Designing a minibinder against pectate lyase

The starting design is an 88-residue minibinder that sits on strands, loops and a short helical stretch of pectate lyase.

Target sequence: MPSVVSQTAGANKGLKVSDGSCTPQNPDPTDPGPGPTDPDPTDPPTGTNLSIGAGADGSSKASGTSYGNVVDGSTSTYWSPSGSTGSVSVKWGSATTVSKVTIRLASGSGTIGSYRVLNNDTGAVLASGSGAGTIGFSSTSLKKVTFEITSASGTPRIAEFETYAS

Starting design: GSIDYSKYKKLRLYVYDPTTKRFEEYIIPIDPNGDFDYNEKQQDALIEKGITYNNIKKTIKANYDKVKRGEYVTINGYTVRIELELRQ

In silico complex, binder last:
């Protein structure tokens, strides 16, 4: 009789993981059970912010702001560069799989004209664009991800640098 | 509530390493705005132990009397002593 050494190793396949529903669903208005109904019990819920509990650093900071404010889960705290441009990074003690970041601006923020999202381990540009919001890219394993503001109007105020595996 | 870190000039963490049976000292300056201002190498060493801005502040808030008395607390399974040094 062969030994079944991987009884728990088929985690995604052997655990009857809920299908790929990656977001909480609003209930149908006729649904008798309103409110958020996910997450999947075998994986972290869709939308689990991996930045909570991570480290942070950056290029510069305006007086009264802190890099750690982008990883604290509060939109009432923020980081600003010392001028209008600069970068802020989220980092972990071990490689972390990320495919999406969400940049949330604080009240009174200037606007982001252009940005890059960088794999700081390799220097690769994962994404570029303008403004703030959710930024998707090919899933990658890295220890440090950087949000670089390359142009802005006024001074950006980054309240959260959220990161997600999916 | 919340702790006003701006009245302190530094925070010392003494983190017990059970492998070496010694405390490792980390000195984290606190700027006048109350921000922890430690260097990248020191931050990285603490993160590898799972000790972060968030859980340091959370631990101090939950155990402020113990911290003021110099008693041991726990951060991510490590035995830690925390000293907060007032500005002059």
């Amino acid at each position: 009789m062969p030994s079944v050494v991987s009884q728990t190793a088929g985690a995604n396949k052997g655990l009857k993981v809920s299908d790929g529903s990656c977001t909480p669903q609003n209930p149908d208005p006729t649904d008798p059970g309103p409110g958020p109904t996910d997450p999947d019990p075998t994986d972290p819920p869709t939308g689990t912010n991996l930045s909570i509990g991570a480290g942070a650093d950056g290029s510069s900071k305006a007086s009264g702001t802190s890099y750690g404010n982008v990883v604290d889960g509060s939109t009432s705290t923020y980081w600003s560069p010392s001028g209008s441009t600069g970068s802020v990074s989220v980092k972990w003690g071990s490689a972390t799989t990320v495919s999406k970041v969400t940049i949330r601006l604080a009240s009174g923020s200037g606007t982001i004209g252009s940005y890059r999202v960088l794999n700081n381990d390799t220097g690769a540009v994962l994404a570029s664009g303008s403004g703030a919001g959710t930024i998707g890219f090919s899933s990658t394993s890295l220890k440090k991800v950087t949000f670089e503001i390359t142009s802005a109007s006024g001074t950006p105020r980054i309240a959260e640098f959220e990161t997600y595996a999916s | 509530g919340s702790i006003d870190y701006s009245k302190y000039k530094k925070l010392r963490l003494y983190v017990y390493d059970p492998t070496t049976k010694r405390f490792e000292e980390y000195i984290i300056p606190i700027d006048p705005n109350g921000d922890f201002d430690y260097n990248e190498k020191q931050q990285d060493a603490l993160i590898e132990k799972g000790i972060t801005y968030n859980n340091i502040k959370k631990t101090i808030k939950a155990n402020y009397d113990k911290v003021k008395r110099g008693e041991y607390v726990t951060i991510n399974g490590y035995t830690v002593r925390i000293e907060l040094e007032l500005r002059q």

In one binder loop, Asp31 forms a salt bridge with the target's Lys61, Asn33 hydrogen-bonds to Ser63, Asp35 rests on Ser66, and Glu40 pairs with Lys144 but lies near the like-charged Asp57. The binder's first helix gathers Gln43, Asp44 and Ile47 around the target's Lys91. Further along, binder residues Thr52, Tyr53 and Asn54 meet the target's Gly53, Gly68 and Val71, respectively. All structures and binding outcomes here are computational estimates, and none has been measured.

1. What happens with alanine in place of the binder's Asp31 and leucine in place of Ile47? The pair brings a predicted gain and becomes the current lead. In a different pose, position 31 loses its salt bridge to the target's Lys61, while Leu47 keeps isoleucine's contacts with Lys91 and Trp92 and adds Gly55 and Gly93. Leucine may fit this patch better, but neither mutation can be credited alone.

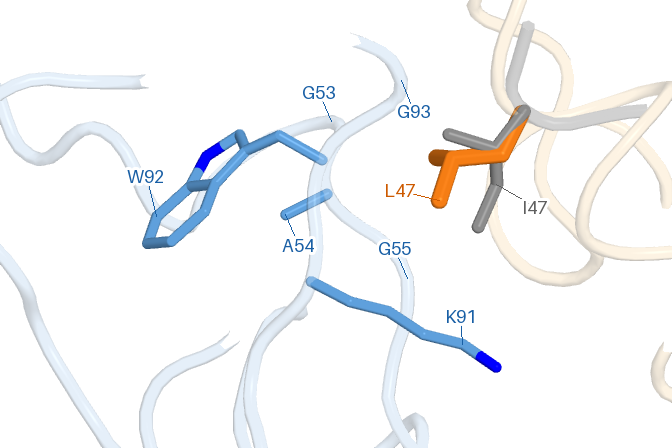
Leucine in place of Ile47 near Gly55, Lys91, Trp92 and Gly93, with the old side chain gray, the new one orange and target residues blue. In every panel, a dashed line is a polar contact in that particular model; the description keeps to bonds found in a majority of the models.

2. How does the current lead fare with alanine in place of Asp35 and leucine in place of Tyr38? The predicted loss is large, and no reliable pose emerges. Of these loop residues, Asp35 only grazes the target's Lys61 and Gly64 to Ser66, and Tyr38 has no steady contact, so the contacts do not explain the loss.

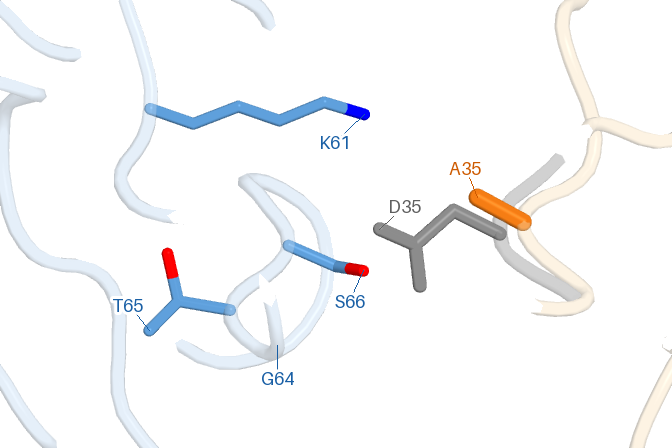
Alanine in place of Asp35, laid onto the earlier pose near Lys61 and Ser66.

3. What about phenylalanine in place of Asp35, alone? This is computed to be strongly unfavorable, leaving the binder's position uncertain. The small, polar pocket of space by the target's Lys61 and Ser66 probably suits a carboxylate better than a bulky ring.

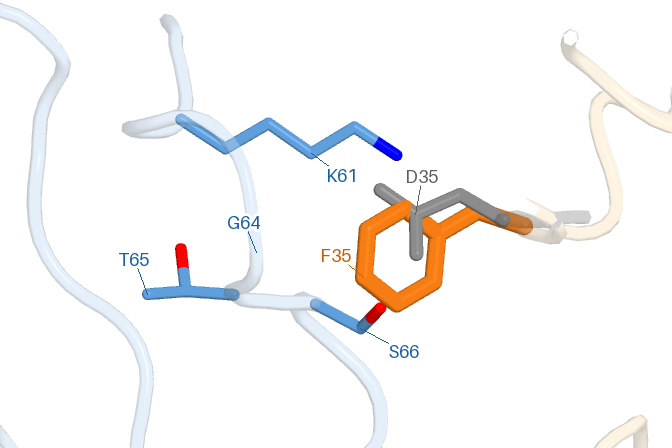
Phenylalanine in place of Asp35, laid onto the earlier pose near Lys61 and Ser66.

4. What follows from isoleucine in place of Glu48, in the first helix? A large predicted gain makes this the current lead. Both side chains merely brush the target's Gly93, so direct contact offers little explanation. As the pose shifts, the binder's Asn54 replaces Tyr53 against the target's Gly68, and Leu47 leaves Gly93. Removing a charge from the interface rim may help.

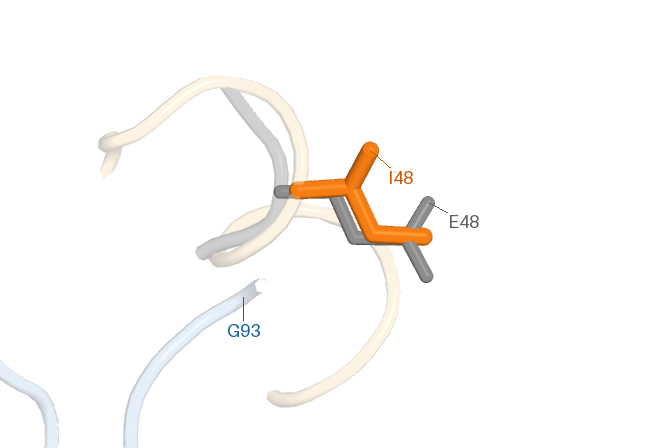
Isoleucine in place of Glu48, beside the target's Gly93.

5. What does glutamate in place of Leu47 do? It produces a large predicted loss, with no dependable pose. Leucine lies against the target's Gly55, Lys91 and Trp92. Although glutamate could in principle pair with the lysine, this spot seems to need nonpolar packing.

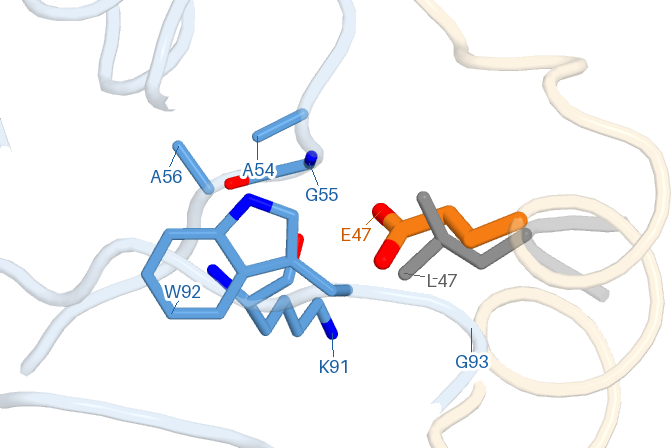
Glutamate in place of Leu47, laid onto the earlier pose near Gly55, Lys91 and Trp92.

6. How does leucine in place of Thr52 turn out? It is computed to be highly unfavorable, and the binder cannot be placed with confidence. The loop threonine rests on the target's Ala54, where a longer side chain without a hydroxyl may fit poorly.

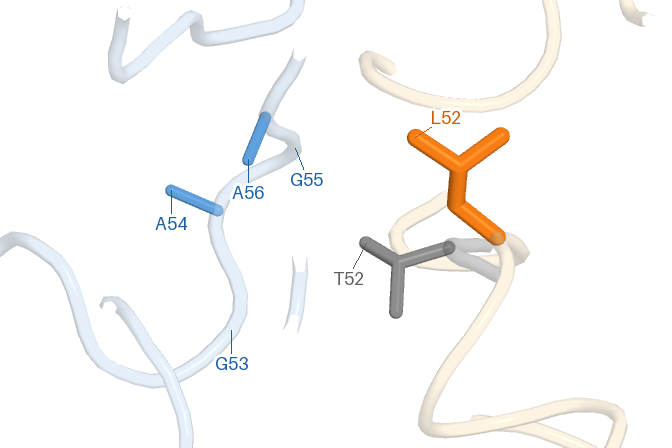
Leucine in place of Thr52, laid onto the earlier pose near Gly53 and Ala54.

7. And phenylalanine in place of Gln43? The result is a steep predicted loss and an unresolved pose. Glutamine packs against the target's Lys91 from the first helix, and a rigid ring probably cannot substitute for its flexible, polar side chain.

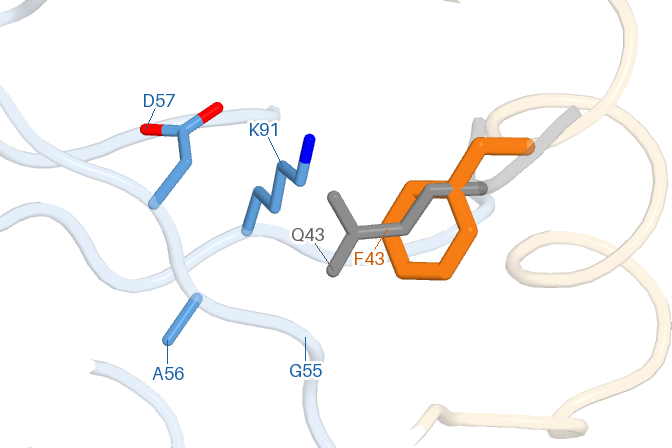
Phenylalanine in place of Gln43, laid onto the earlier pose near Ala56 and Lys91.

8. What comes of histidine in place of Gln43 with methionine in place of Lys57? Together they are computed to be very unfavorable, with no convincing pose. Histidine puts another ring by the target's Lys91, while methionine removes a second-helix charge that only skims the target's Ser66. Either could be responsible.

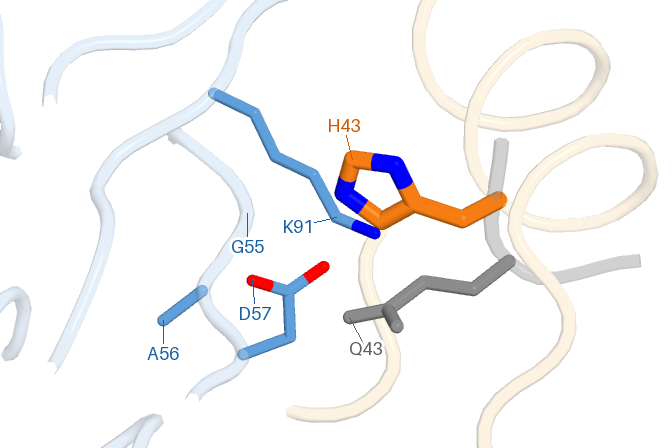
Histidine in place of Gln43, laid onto the earlier pose near Ala56 and Lys91.

9. What is the effect of aspartate in place of Asn33? The predicted gain is large, and this design becomes the current lead. Asparagine has no steady contact by this stage, whereas aspartate forms a salt bridge with the target's Lys61 and a hydrogen bond to the Gly64 backbone. The pose shifts, and the binder's Asp35 now packs against Lys61 and hydrogen-bonds to Ser66, though Asn54 loses its packing on Gly68. The added charge seems to anchor the loop.

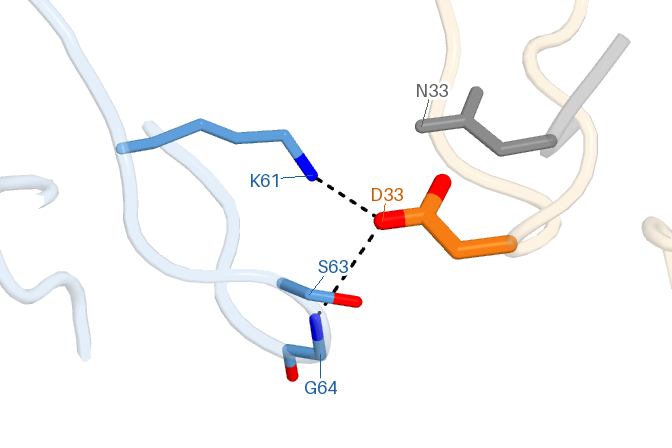
Aspartate in place of Asn33, near Lys61, Ser63 and Gly64.

10. Where does phenylalanine in place of Tyr38 leave things? Predicted binding is essentially unchanged, so the current lead stays. Tyrosine now lies against the target's Ala56, Asp57, Tyr67 and Gly68, but phenylalanine holds no steady contact. A shifted pose may compensate: the binder's Gln43 hydrogen-bonds to Lys91 and Tyr53 meets Ser66 and Gly68, although Thr52 leaves Gly53 and Ala54.

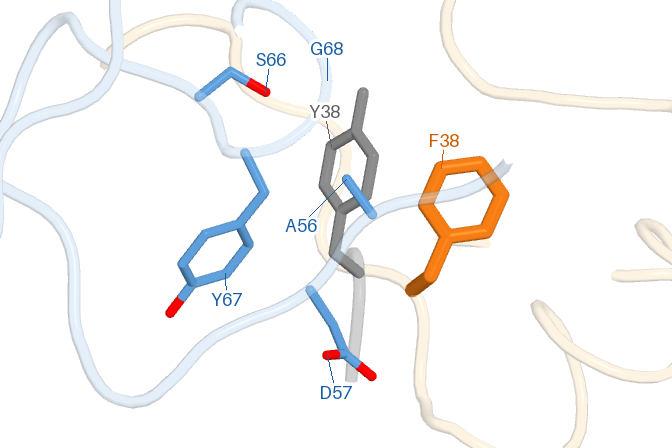
Phenylalanine in place of Tyr38, near Ala56, Asp57, Tyr67 and Gly68.

11. What if the binder has isoleucine in place of Tyr38 and glutamine in place of Leu47? A large predicted loss follows, without a trustworthy pose. One mutation removes the ring by the target's Tyr67, and the other puts a polar amide against Trp92. Their effects cannot be separated.

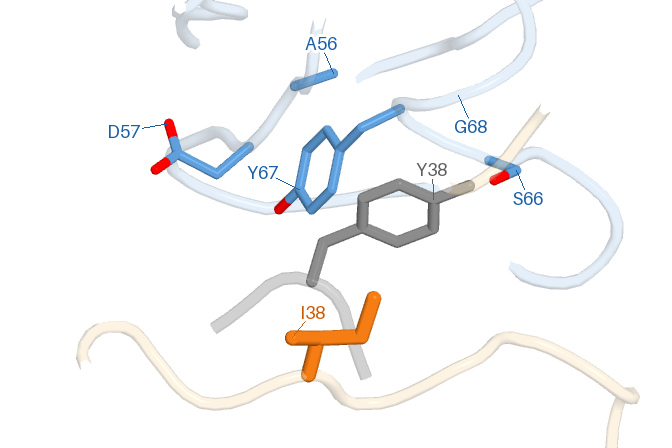
Isoleucine in place of Tyr38, laid onto the earlier pose near Asp57 and Tyr67.

12. How does phenylalanine in place of Leu47 compare? It is computed to be sharply unfavorable and yields no settled pose. Both residues are nonpolar, so the space between the target's Gly55, Lys91 and Trp92 appears to select for size and shape too.

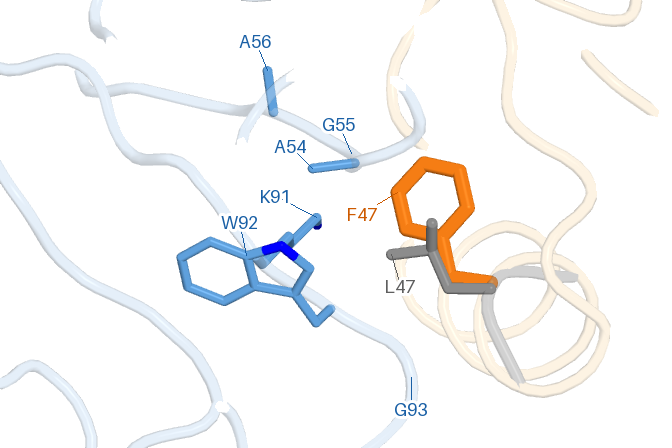
Phenylalanine in place of Leu47, laid onto the earlier pose near Gly55, Lys91 and Trp92.

13. What results from valine in place of Ile48? The mutation is computed to be about neutral, and isoleucine is kept. The pose differs, but valine likewise just grazes the target's Gly93. This fits the idea that shedding glutamate matters more than the exact nonpolar replacement.

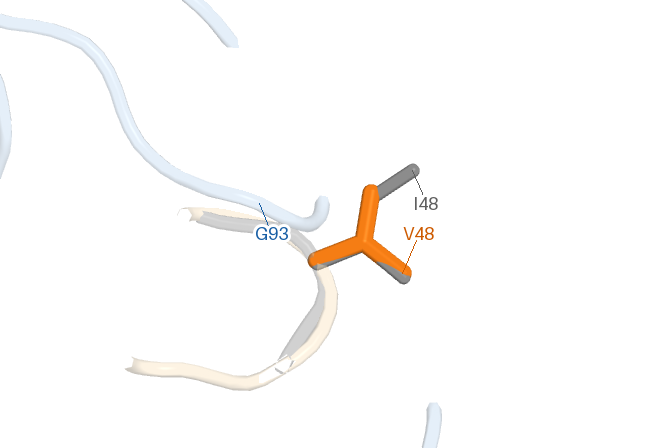
Valine in place of Ile48, beside the target's Gly93.

14. What about asparagine in place of Tyr53 and aspartate in place of Asn54, in the second helix? The pair gives a large predicted loss. Position 53 has no steady contact before or after. Asn54 hydrogen-bonds to the backbone of the target's Gly68, whereas Asp54, in a different pose, only brushes Gly53. Losing the amide's hydrogen-bond donor may matter, but neither mutation is tested alone.

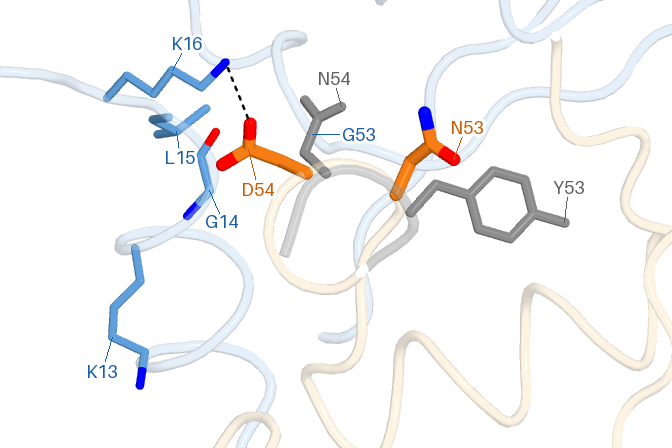
Aspartate in place of Asn54 and asparagine in place of Tyr53, with the old binder laid onto the new pose near Lys13 to Lys16 and Gly53.

15. How does asparagine in place of Asp35 fare? It is computed to be strongly unfavorable, with no reliable pose. Aspartate forms a salt bridge with the target's Lys61 and a hydrogen bond to Ser66. Asparagine is similar in size but neutral, which points to the charge as essential here.

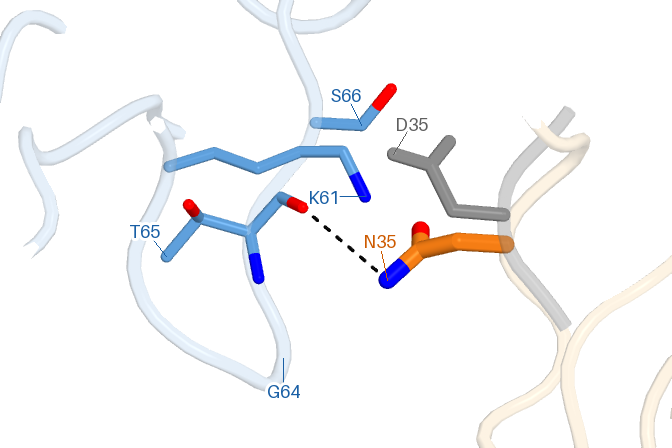
Asparagine in place of Asp35, near Lys61, Gly64, Thr65 and Ser66.

The best design overall is design 9, which carries Ala31, Asp33, Leu47 and Ile48. It shows a large predicted gain over the start, and its interface is modelled with confidence.

Final design: GSIDYSKYKKLRLYVYDPTTKRFEEYIIPIAPDGDFDYNEKQQDALLIKGITYNNIKKTIKANYDKVKRGEYVTINGYTVRIELELRQ

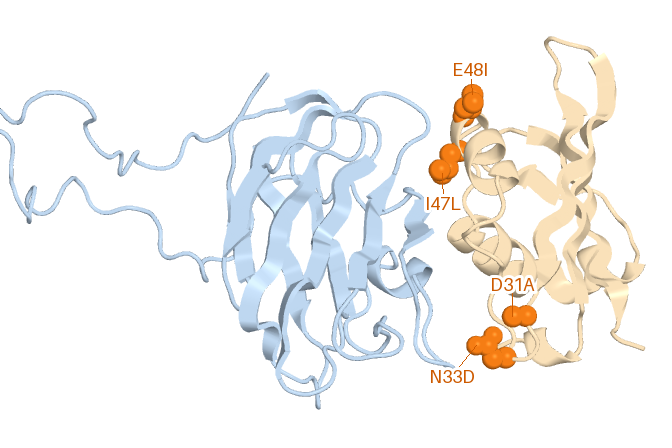
The final complex, with the target pale blue, the binder pale orange and side chains that differ from the start as orange spheres.

The predictions favor two anchors on this target. At its Lys61 loop, they call for aspartates at binder positions 33 and 35, which share the lysine and hydrogen-bond to Gly64 and Ser66. Around the target's Lys91 and Trp92, they favor leucine at 47 and glutamine at 43, alongside a salt bridge from Asp44, which is never varied. The binder's Thr52 and Asn54 add contacts with the target's Gly53, Ala54 and Gly68. Tyrosine or phenylalanine serves at binder position 38, and isoleucine or valine at 48. The predictions argue against losing the charge at 35, a ring at 43, a charged or aromatic side chain at 47, glutamate at 48 and leucine at 52.